Researcher: The target is a DNA mimic protein DMP19 C-terminal domain-containing protein from Bacillales, possibly just one domain of it, and the site is a largely helical surface.

Target sequence: MKYKMRIEDLGTKEDIWNAVISAMCEYTFPTENEIANDTYMVYSYYSELESGGHEGLLNGFSWYIEEVGIVHYLQELTSNLKRIGAIDYSKIVKEYVGELWGLFQALENGEVDEEEFYEVVKKADSKYENLNGKLGELLENYFVIIYRDLIDIEG

Starting minibinder, 75 residues: MKSIRELREEIRELAEEYEDEEELREAILEVVEEFFEENGLSEKSLRLVEKALEEYPPYIHKFLQVLFFAYYKRR

The predicted pose of the binder on its target:
Amino acid sequence: MKYKMRIEDLGTKEDIWNAVISAMCEYTFPTENEIANDTYMVYSYYSELESGGHEGLLNGFSWYIEEVGIVHYLQELTSNLKRIGAIDYSKIVKEYVGELWGLFQALENGEVDEEEFYEVVKKADSKYENLNGKLGELLENYFVIIYRDLIDIEG
Amino acid sequence: MKSIRELREEIRELAEEYEDEEELREAILEVVEEFFEENGLSEKSLRLVEKALEEYPPYIHKFLQVLFFAYYKRR
Repeated sequence: MKYKMRIEDLGTKEDIWNAVISAMCEYTFPTENEIANDTYMVYSYYSELESGGHEGLLNGFSWYIEEVGIVHYLQELTSNLKRIGAIDYSKIVKEYVGELWGLFQALENGEVDEEEFYEVVKKADSKYENLNGKLGELLENYFVIIYRDLIDIEG
Repeated sequence: MKSIRELREEIRELAEEYEDEEELREAILEVVEEFFEENGLSEKSLRLVEKALEEYPPYIHKFLQVLFFAYYKRR
């Protein structure tokens, strides 16, 4: 475990939320630690969607998608979302992210114009927004279950 | 008060403005520090972002991910 904390700093749900995020800030994705990989992937989905939508997600993970392939990435992401109870979010990923990846690459290669890409981004982002932030609640509940696997508790 | 989306856009603009990597890092750090102060974000969170900026080129996915990770910590 890379990130160290004292037990007295982990007394509340809010403390655990902050602790897991601090550990993810220092985490070098990916490793052999499956729980850390899974947590990084779902929290990255949340933070990217909250900060910049599906375009942000593609920018943040294009290096990984290029390495493992879009099919593998989609299987991992949807599986991890389902595991934490984020079924409606996994459906958005299944419906849009494969198409968005194709358009993202075509846009970067000059093969399509921006309007084609951003039209689909807008649809996917609207569906995300319509779920009214439920993902944050699901993540908070998940962090309470797994934080001991990510954090070395001292003292 | 600047939003996280506006900060993201400002960082993109800085990357277009600066040719020198160290000057770009300094410019990014300045706007991030100001953003953290304006939004009441903790010094612990800021240090995590500063560490990411030191370890990675300023415009790579890891730095931006750490910035966005830290923004959603609860205070």

How do they meet?

Modeller: Every structure and binding change here is computed from predicted interfaces, and none is measured. On the binder's helix 4, F69 nestles among target M24, C25, Y40, Y43, S44 and S47, while Y72 lies along target Y46, S47 and E50. In the following loop, binder R74 pairs with target E140. The binder's helix 1 covers target S51 and G52, and its helix 3 meets target S22, C25 and E26.

Researcher: With that design as the baseline, what does K73A do, just past the binder's helix 4?

Modeller: It is predicted to bind worse. Lysine rests against target N18 and I21 and hydrogen-bonds to target S22. Alanine is probably too short to cover that patch, though the mutant cannot be placed reliably.

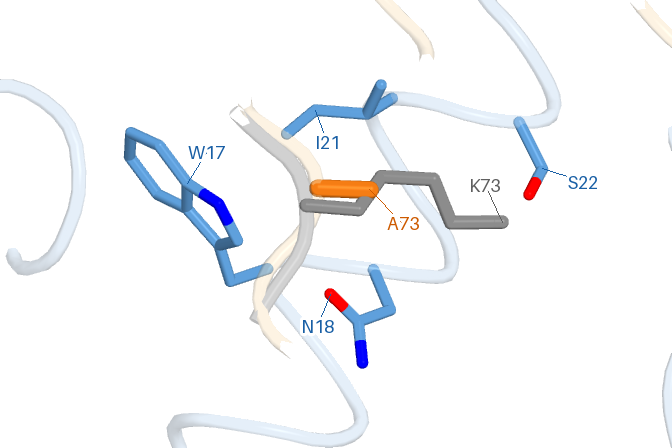
K73A near target W17, N18, I21 and S22, with the old side chain gray, the new one orange and target residues blue. Here and below, any dashes link polar atoms that lie close in one sampled model; the text goes by what most predictions agree on, which may be fewer bonds.

Researcher: And K73M?

Modeller: That mutant is predicted to bind far better and becomes the baseline. Methionine gives up the bond to target S22 but stays against target N18 and I21, while binder R5 gains contact with target G52. A long, uncharged side chain plausibly suits the isoleucine, covering it without the cost of pulling a charge from water.

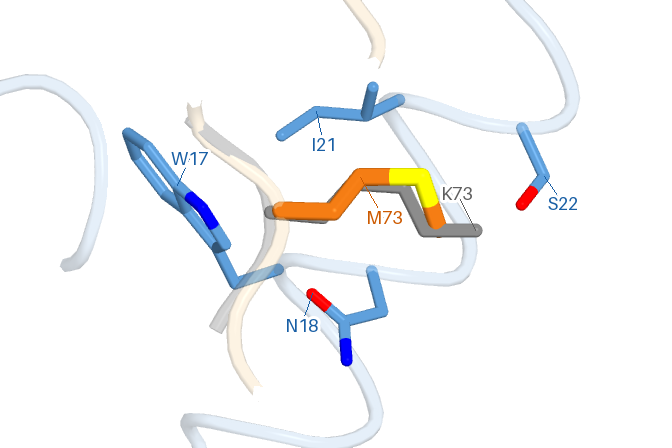
K73M beside target W17, N18, I21 and S22.

Researcher: What about P57G, in the loop before helix 4?

Modeller: Binding is more likely, by the model, so the baseline now carries K73M+P57G. Neither residue has a lasting target contact. Elsewhere, binder R8 and R12 gain salt bridges to target E55, binder H61 meets target N59, and binder R5 leaves target G52. Glycine's flexibility may let the helices settle differently.

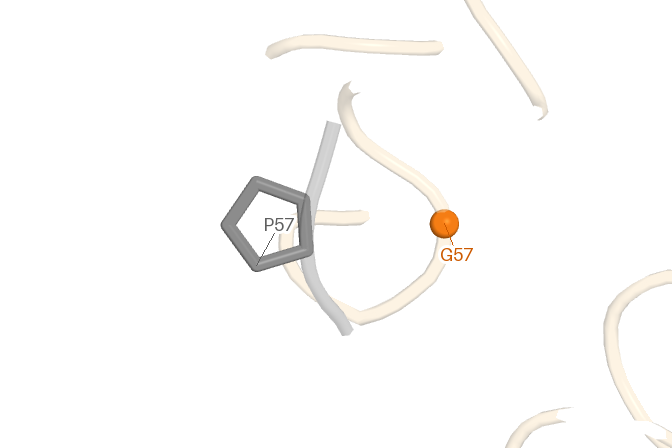
P57G, with the old binder laid onto the new pose and no target residue close enough to draw.

Researcher: How does Y72F fare, on helix 4?

Modeller: It is predicted to bind worse. The ring still lies along target Y46, S47 and E50, but hydrogen bonds to target S51 and the E50 backbone disappear, as do helix 1's bridges to target E55. Binder R8 finds target E48 and S51 instead, apparently without making up for the missing hydroxyl.

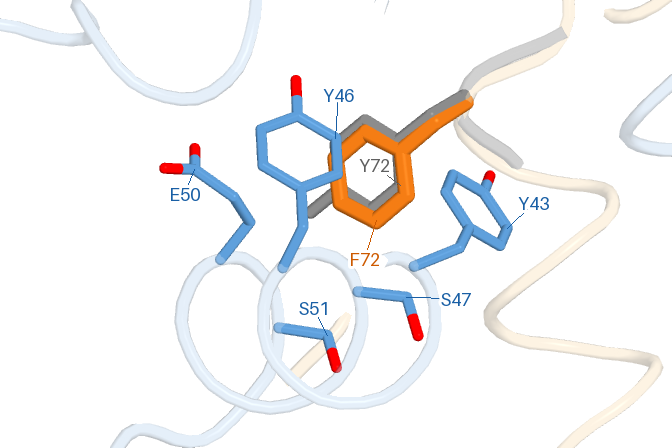
Y72F among target Y43, Y46, S47, E50 and S51.

Researcher: What happens with K44E, on helix 3?

Modeller: The model makes binding far less likely. Lysine only grazes target Y3 and S22, and the mutant has no dependable placement, so contacts explain little. Repulsion from this glutamate-rich site, including nearby target E50, is a reasonable guess.

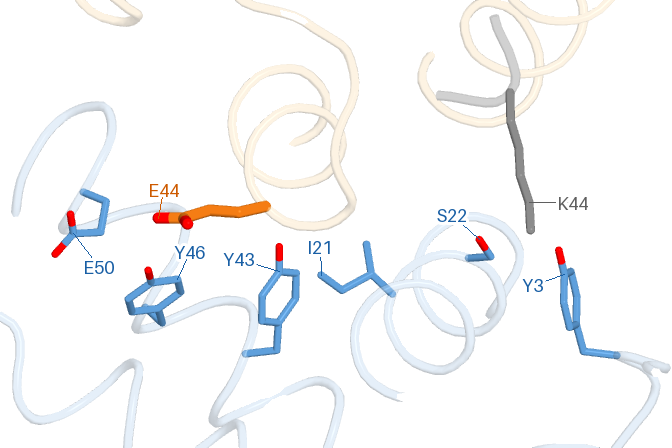
K44E laid onto the earlier design's pose, near target Y3, S22, Y46 and E50.

Researcher: And Q65E, on helix 4?

Modeller: This mutant is predicted to bind worse. Glutamate keeps glutamine's hydrogen bond to target Y40, but binder R8 loses target G52 and E55, despite some new contacts elsewhere. A negative charge near target E48 may be the difficulty.

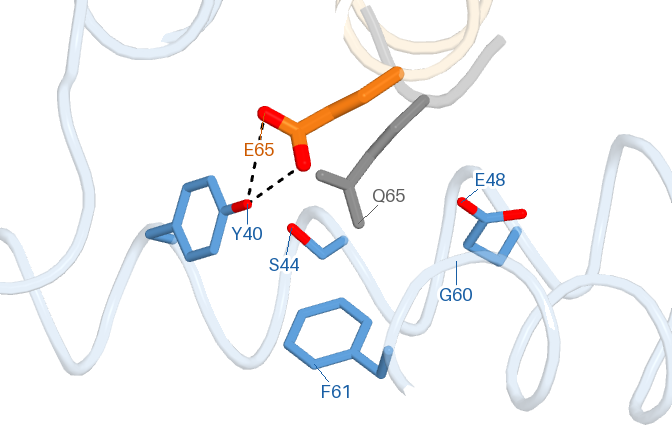
Q65E with target Y40, S44, E48, G60 and F61.

Researcher: What does F63A do on the same helix?

Modeller: It is less likely to bind, by the model. Neither side chain steadily touches the target, yet binder R8 and R12 lose their bridges to target E55. The phenylalanine may support the binder's own fold and so help position helix 1.

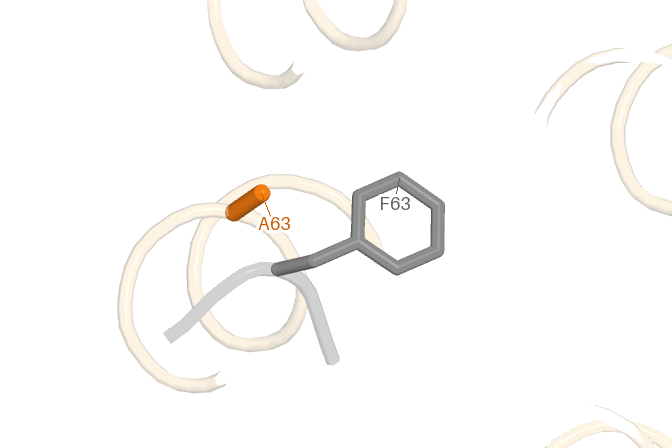
F63A, with no target residue near enough to show.

Researcher: How about F69Y, also on helix 4?

Modeller: It is predicted to bind far worse. Tyrosine retains phenylalanine's contacts with target M24, C25, Y40, Y43 and S44, and even adds hydrogen bonds to target Y40 and S44. The contacts alone don't explain the drop. Perhaps burying a hydroxyl in this snug pocket costs more than those bonds return.

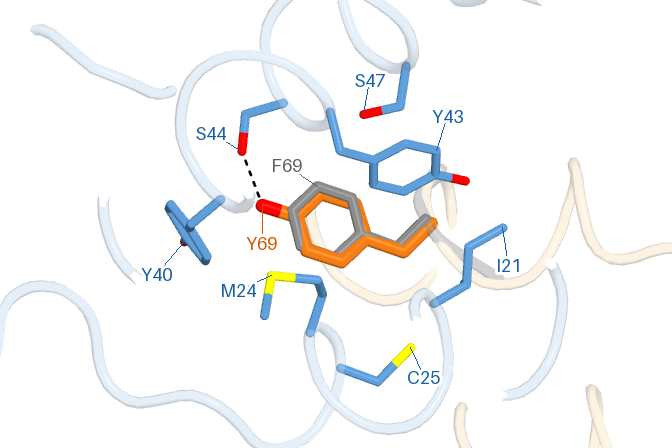
F69Y surrounded by target M24, C25, Y40, Y43 and S44.

Researcher: What comes of R8K, on helix 1?

Modeller: Predicted binding is about the same, and the baseline stays. Arginine touches target G52 and pairs with target E55, whereas lysine just brushes target G52 and G56. That particular salt bridge seems dispensable, at least while the positive charge remains.

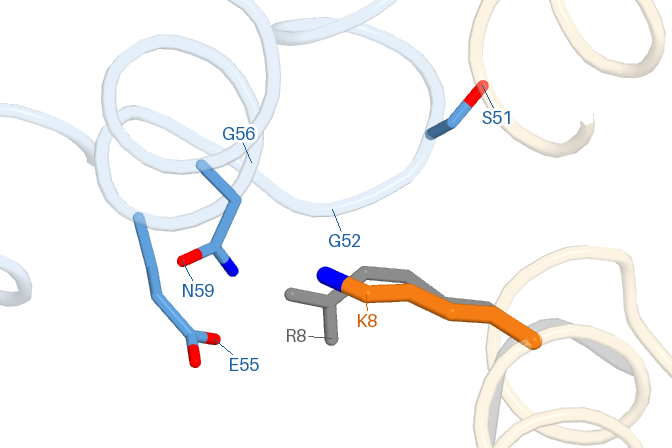
R8K near target S51, G52, E55, G56 and N59.

Researcher: And F68G, on helix 4?

Modeller: By the model, it is about as likely to bind, so it isn't carried forward. The ring's contact with target S47, E48 and S51 gives way to a backbone hydrogen bond to target S47, and binder R8 switches from target E55 to E48. Either the ring contributes little or these adjustments offset its loss.

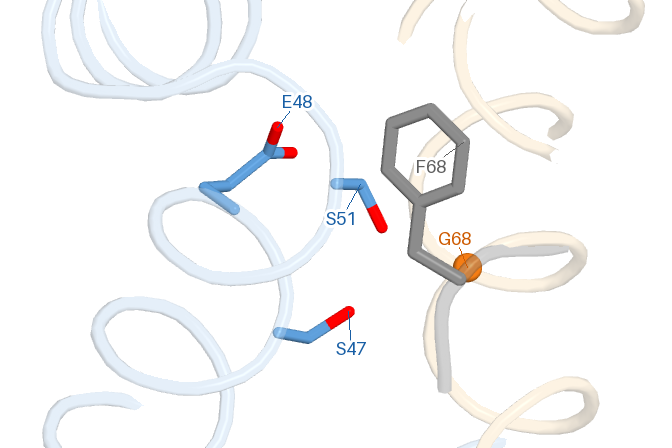
F68G opposite target S47, E48 and S51.

Researcher: What does the model say about Y72K?

Modeller: It is predicted to bind far worse. No reliable arrangement emerges for the mutant, so its contacts are unknown. Lysine probably cannot reproduce tyrosine's flat fit along target Y46, S47 and E50, even with an acidic neighbour on offer.

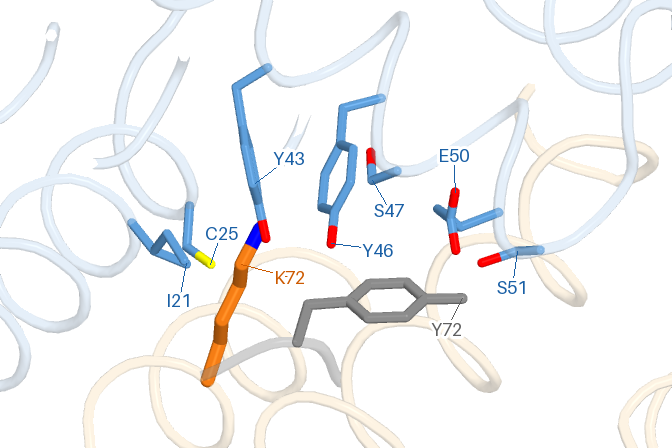
Y72K laid onto the earlier design's pose, beside target Y46, S47, E50 and S51.

Researcher: And F68W?

Modeller: Binding becomes far less likely, by the model. Phenylalanine fits against target S47, E48 and S51, but the tryptophan mutant's placement is uncertain. Since glycine is tolerated here, excess bulk is the likeliest cause.

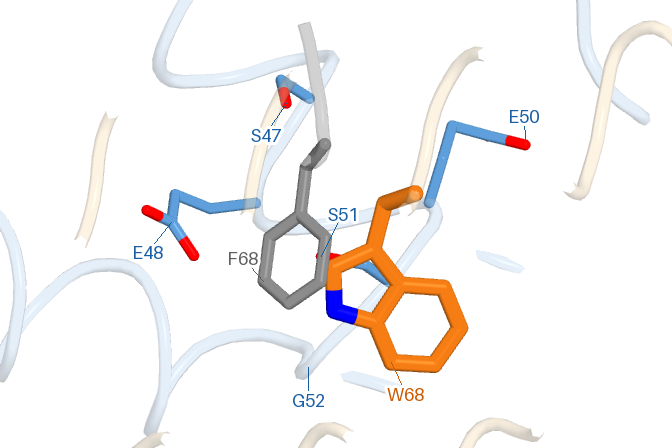
F68W with target S47, E48, E50, S51 and G52.

Researcher: How does K62E fare, on helix 4?

Modeller: This mutant is predicted to bind worse. Lysine hydrogen-bonds to target Y40, while glutamate finds no lasting partner, and binder R8 loses target G52 and E55. Added negative charge again seems ill suited to an acidic surface.

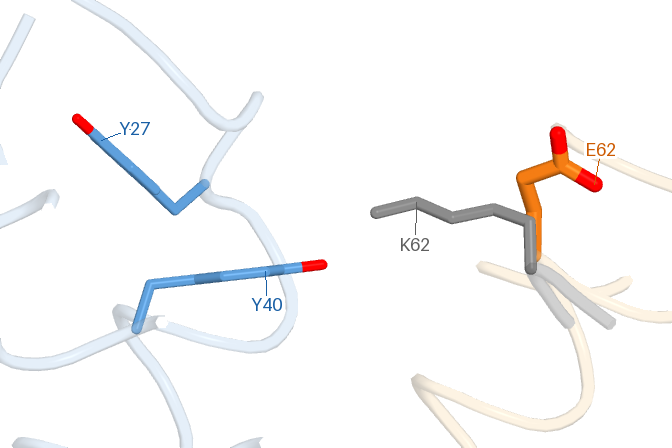
K62E near target Y27 and Y40.

Researcher: What about A70G, further along that helix?

Modeller: It is far less likely to bind, by the model. Both residues merely skim target I21 and C25, so local contacts don't account for it. Binder R5 and R8 do lose contacts. Glycine may loosen the helix between binder F69 and Y72, though its tolerance at position 68 suggests something specific to this spot.

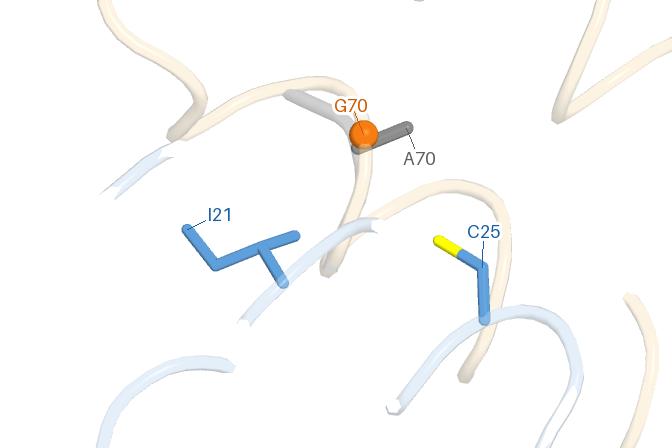
A70G beside target I21 and C25.

Researcher: And R5Q, on helix 1?

Modeller: It is predicted to bind far worse. Arginine hydrogen-bonds to the target L49 backbone and leans on target S51; glutamine hardly reaches target S51 and G52. Binder R8 and R12 also lose target E55. Arginine's length and charge may hold this helix against the site.

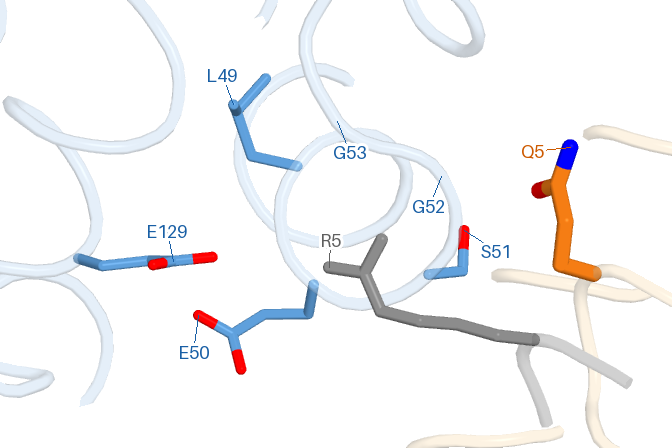
R5Q facing target L49, E50, S51, G52 and E129.

Researcher: What does Q65L do?

Modeller: Predicted binding is essentially unchanged, and the baseline keeps glutamine. Leucine trades the hydrogen bond to target Y40 for packing against target Y40, S44 and E48. That suggests the bond is replaceable and that glutamate's trouble here is its charge.

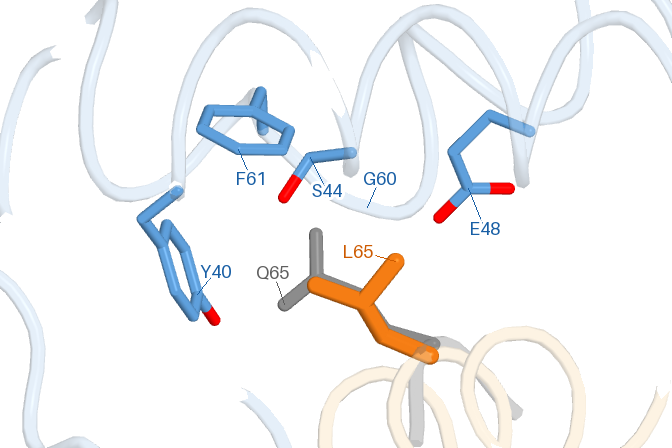
Q65L among target Y40, S44, E48, G60 and F61.

Researcher: How about Y72G?

Modeller: The mutant is predicted to bind worse. Only the backbone hydrogen bond to target W17 survives at this position; contacts with target Y46, S47, E50 and S51 vanish. The drop is smaller than with lysine, so a gap may be easier to accommodate than a mismatched side chain.

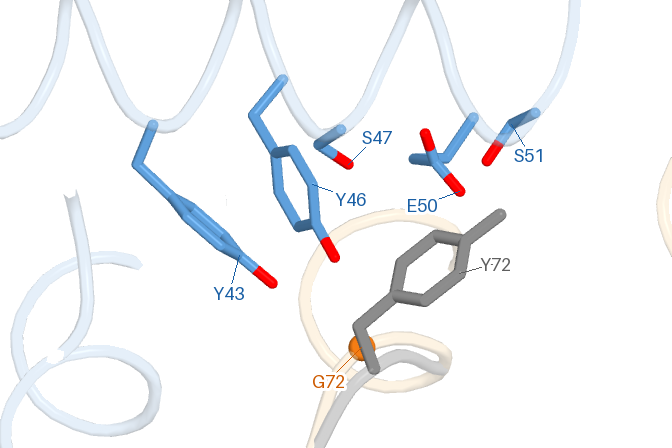
Y72G with target Y43, Y46, S47, E50 and S51.

Researcher: And R8I?

Modeller: By the model, binding is less likely. Isoleucine loses arginine's contacts with target G52 and E55 and only just reaches target S51, while binder R12 also loses its bridge to target E55. Since lysine is tolerated, a flexible, positive side chain appears to be what matters.

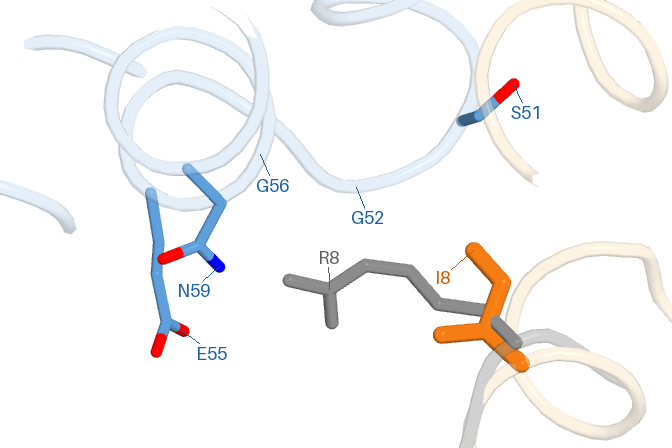
R8I near target S51, G52, E55, G56 and N59.

Researcher: What happens with K62R?

Modeller: It is predicted to bind about equally well, leaving the baseline as it is. Arginine drops the hydrogen bond to target Y40 and rests against target W63. Set beside K62E, this hints that charge counts for more than the exact partner.

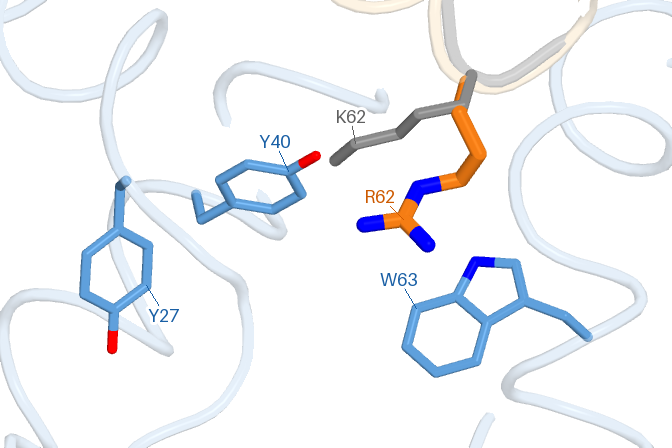
K62R with target Y27, Y40 and W63.

Researcher: Which design comes out best overall?

Modeller: K73M+P57G, which is predicted to bind far better than the start and has a confidently modelled interface.

Its sequence: MKSIRELREEIRELAEEYEDEEELREAILEVVEEFFEENGLSEKSLRLVEKALEEYGPYIHKFLQVLFFAYYMRR

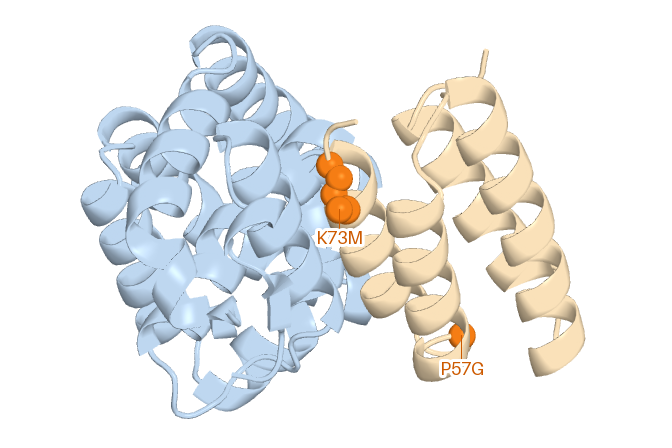
The whole final complex, target pale blue and binder pale orange, with the side chains changed by K73M+P57G as orange spheres.

Researcher: So what does this target want from a binder?

Modeller: The predictions favor an interface built around the binder's helix 4 and the loop after it: phenylalanine at 69 for the pocket, tyrosine at 72 for both ring and hydroxyl, and methionine at 73 against target I21. Around these, they favor positive binder side chains facing the acidic site, with arginine at 5, lysine at 44, and either at 8 and 62. Binder G57, F63 and A70 are also preferred despite little or no target contact, probably for their effects on the fold.

Binder position 65 accepts glutamine or leucine, and 68 phenylalanine or glycine. The predictions argue against glutamate at 44, 62 or 65, tryptophan at 68 and tyrosine at 69. Nor do they favor positive charge everywhere: at 72 and 73, lysine falls far behind a large, uncharged side chain that fits.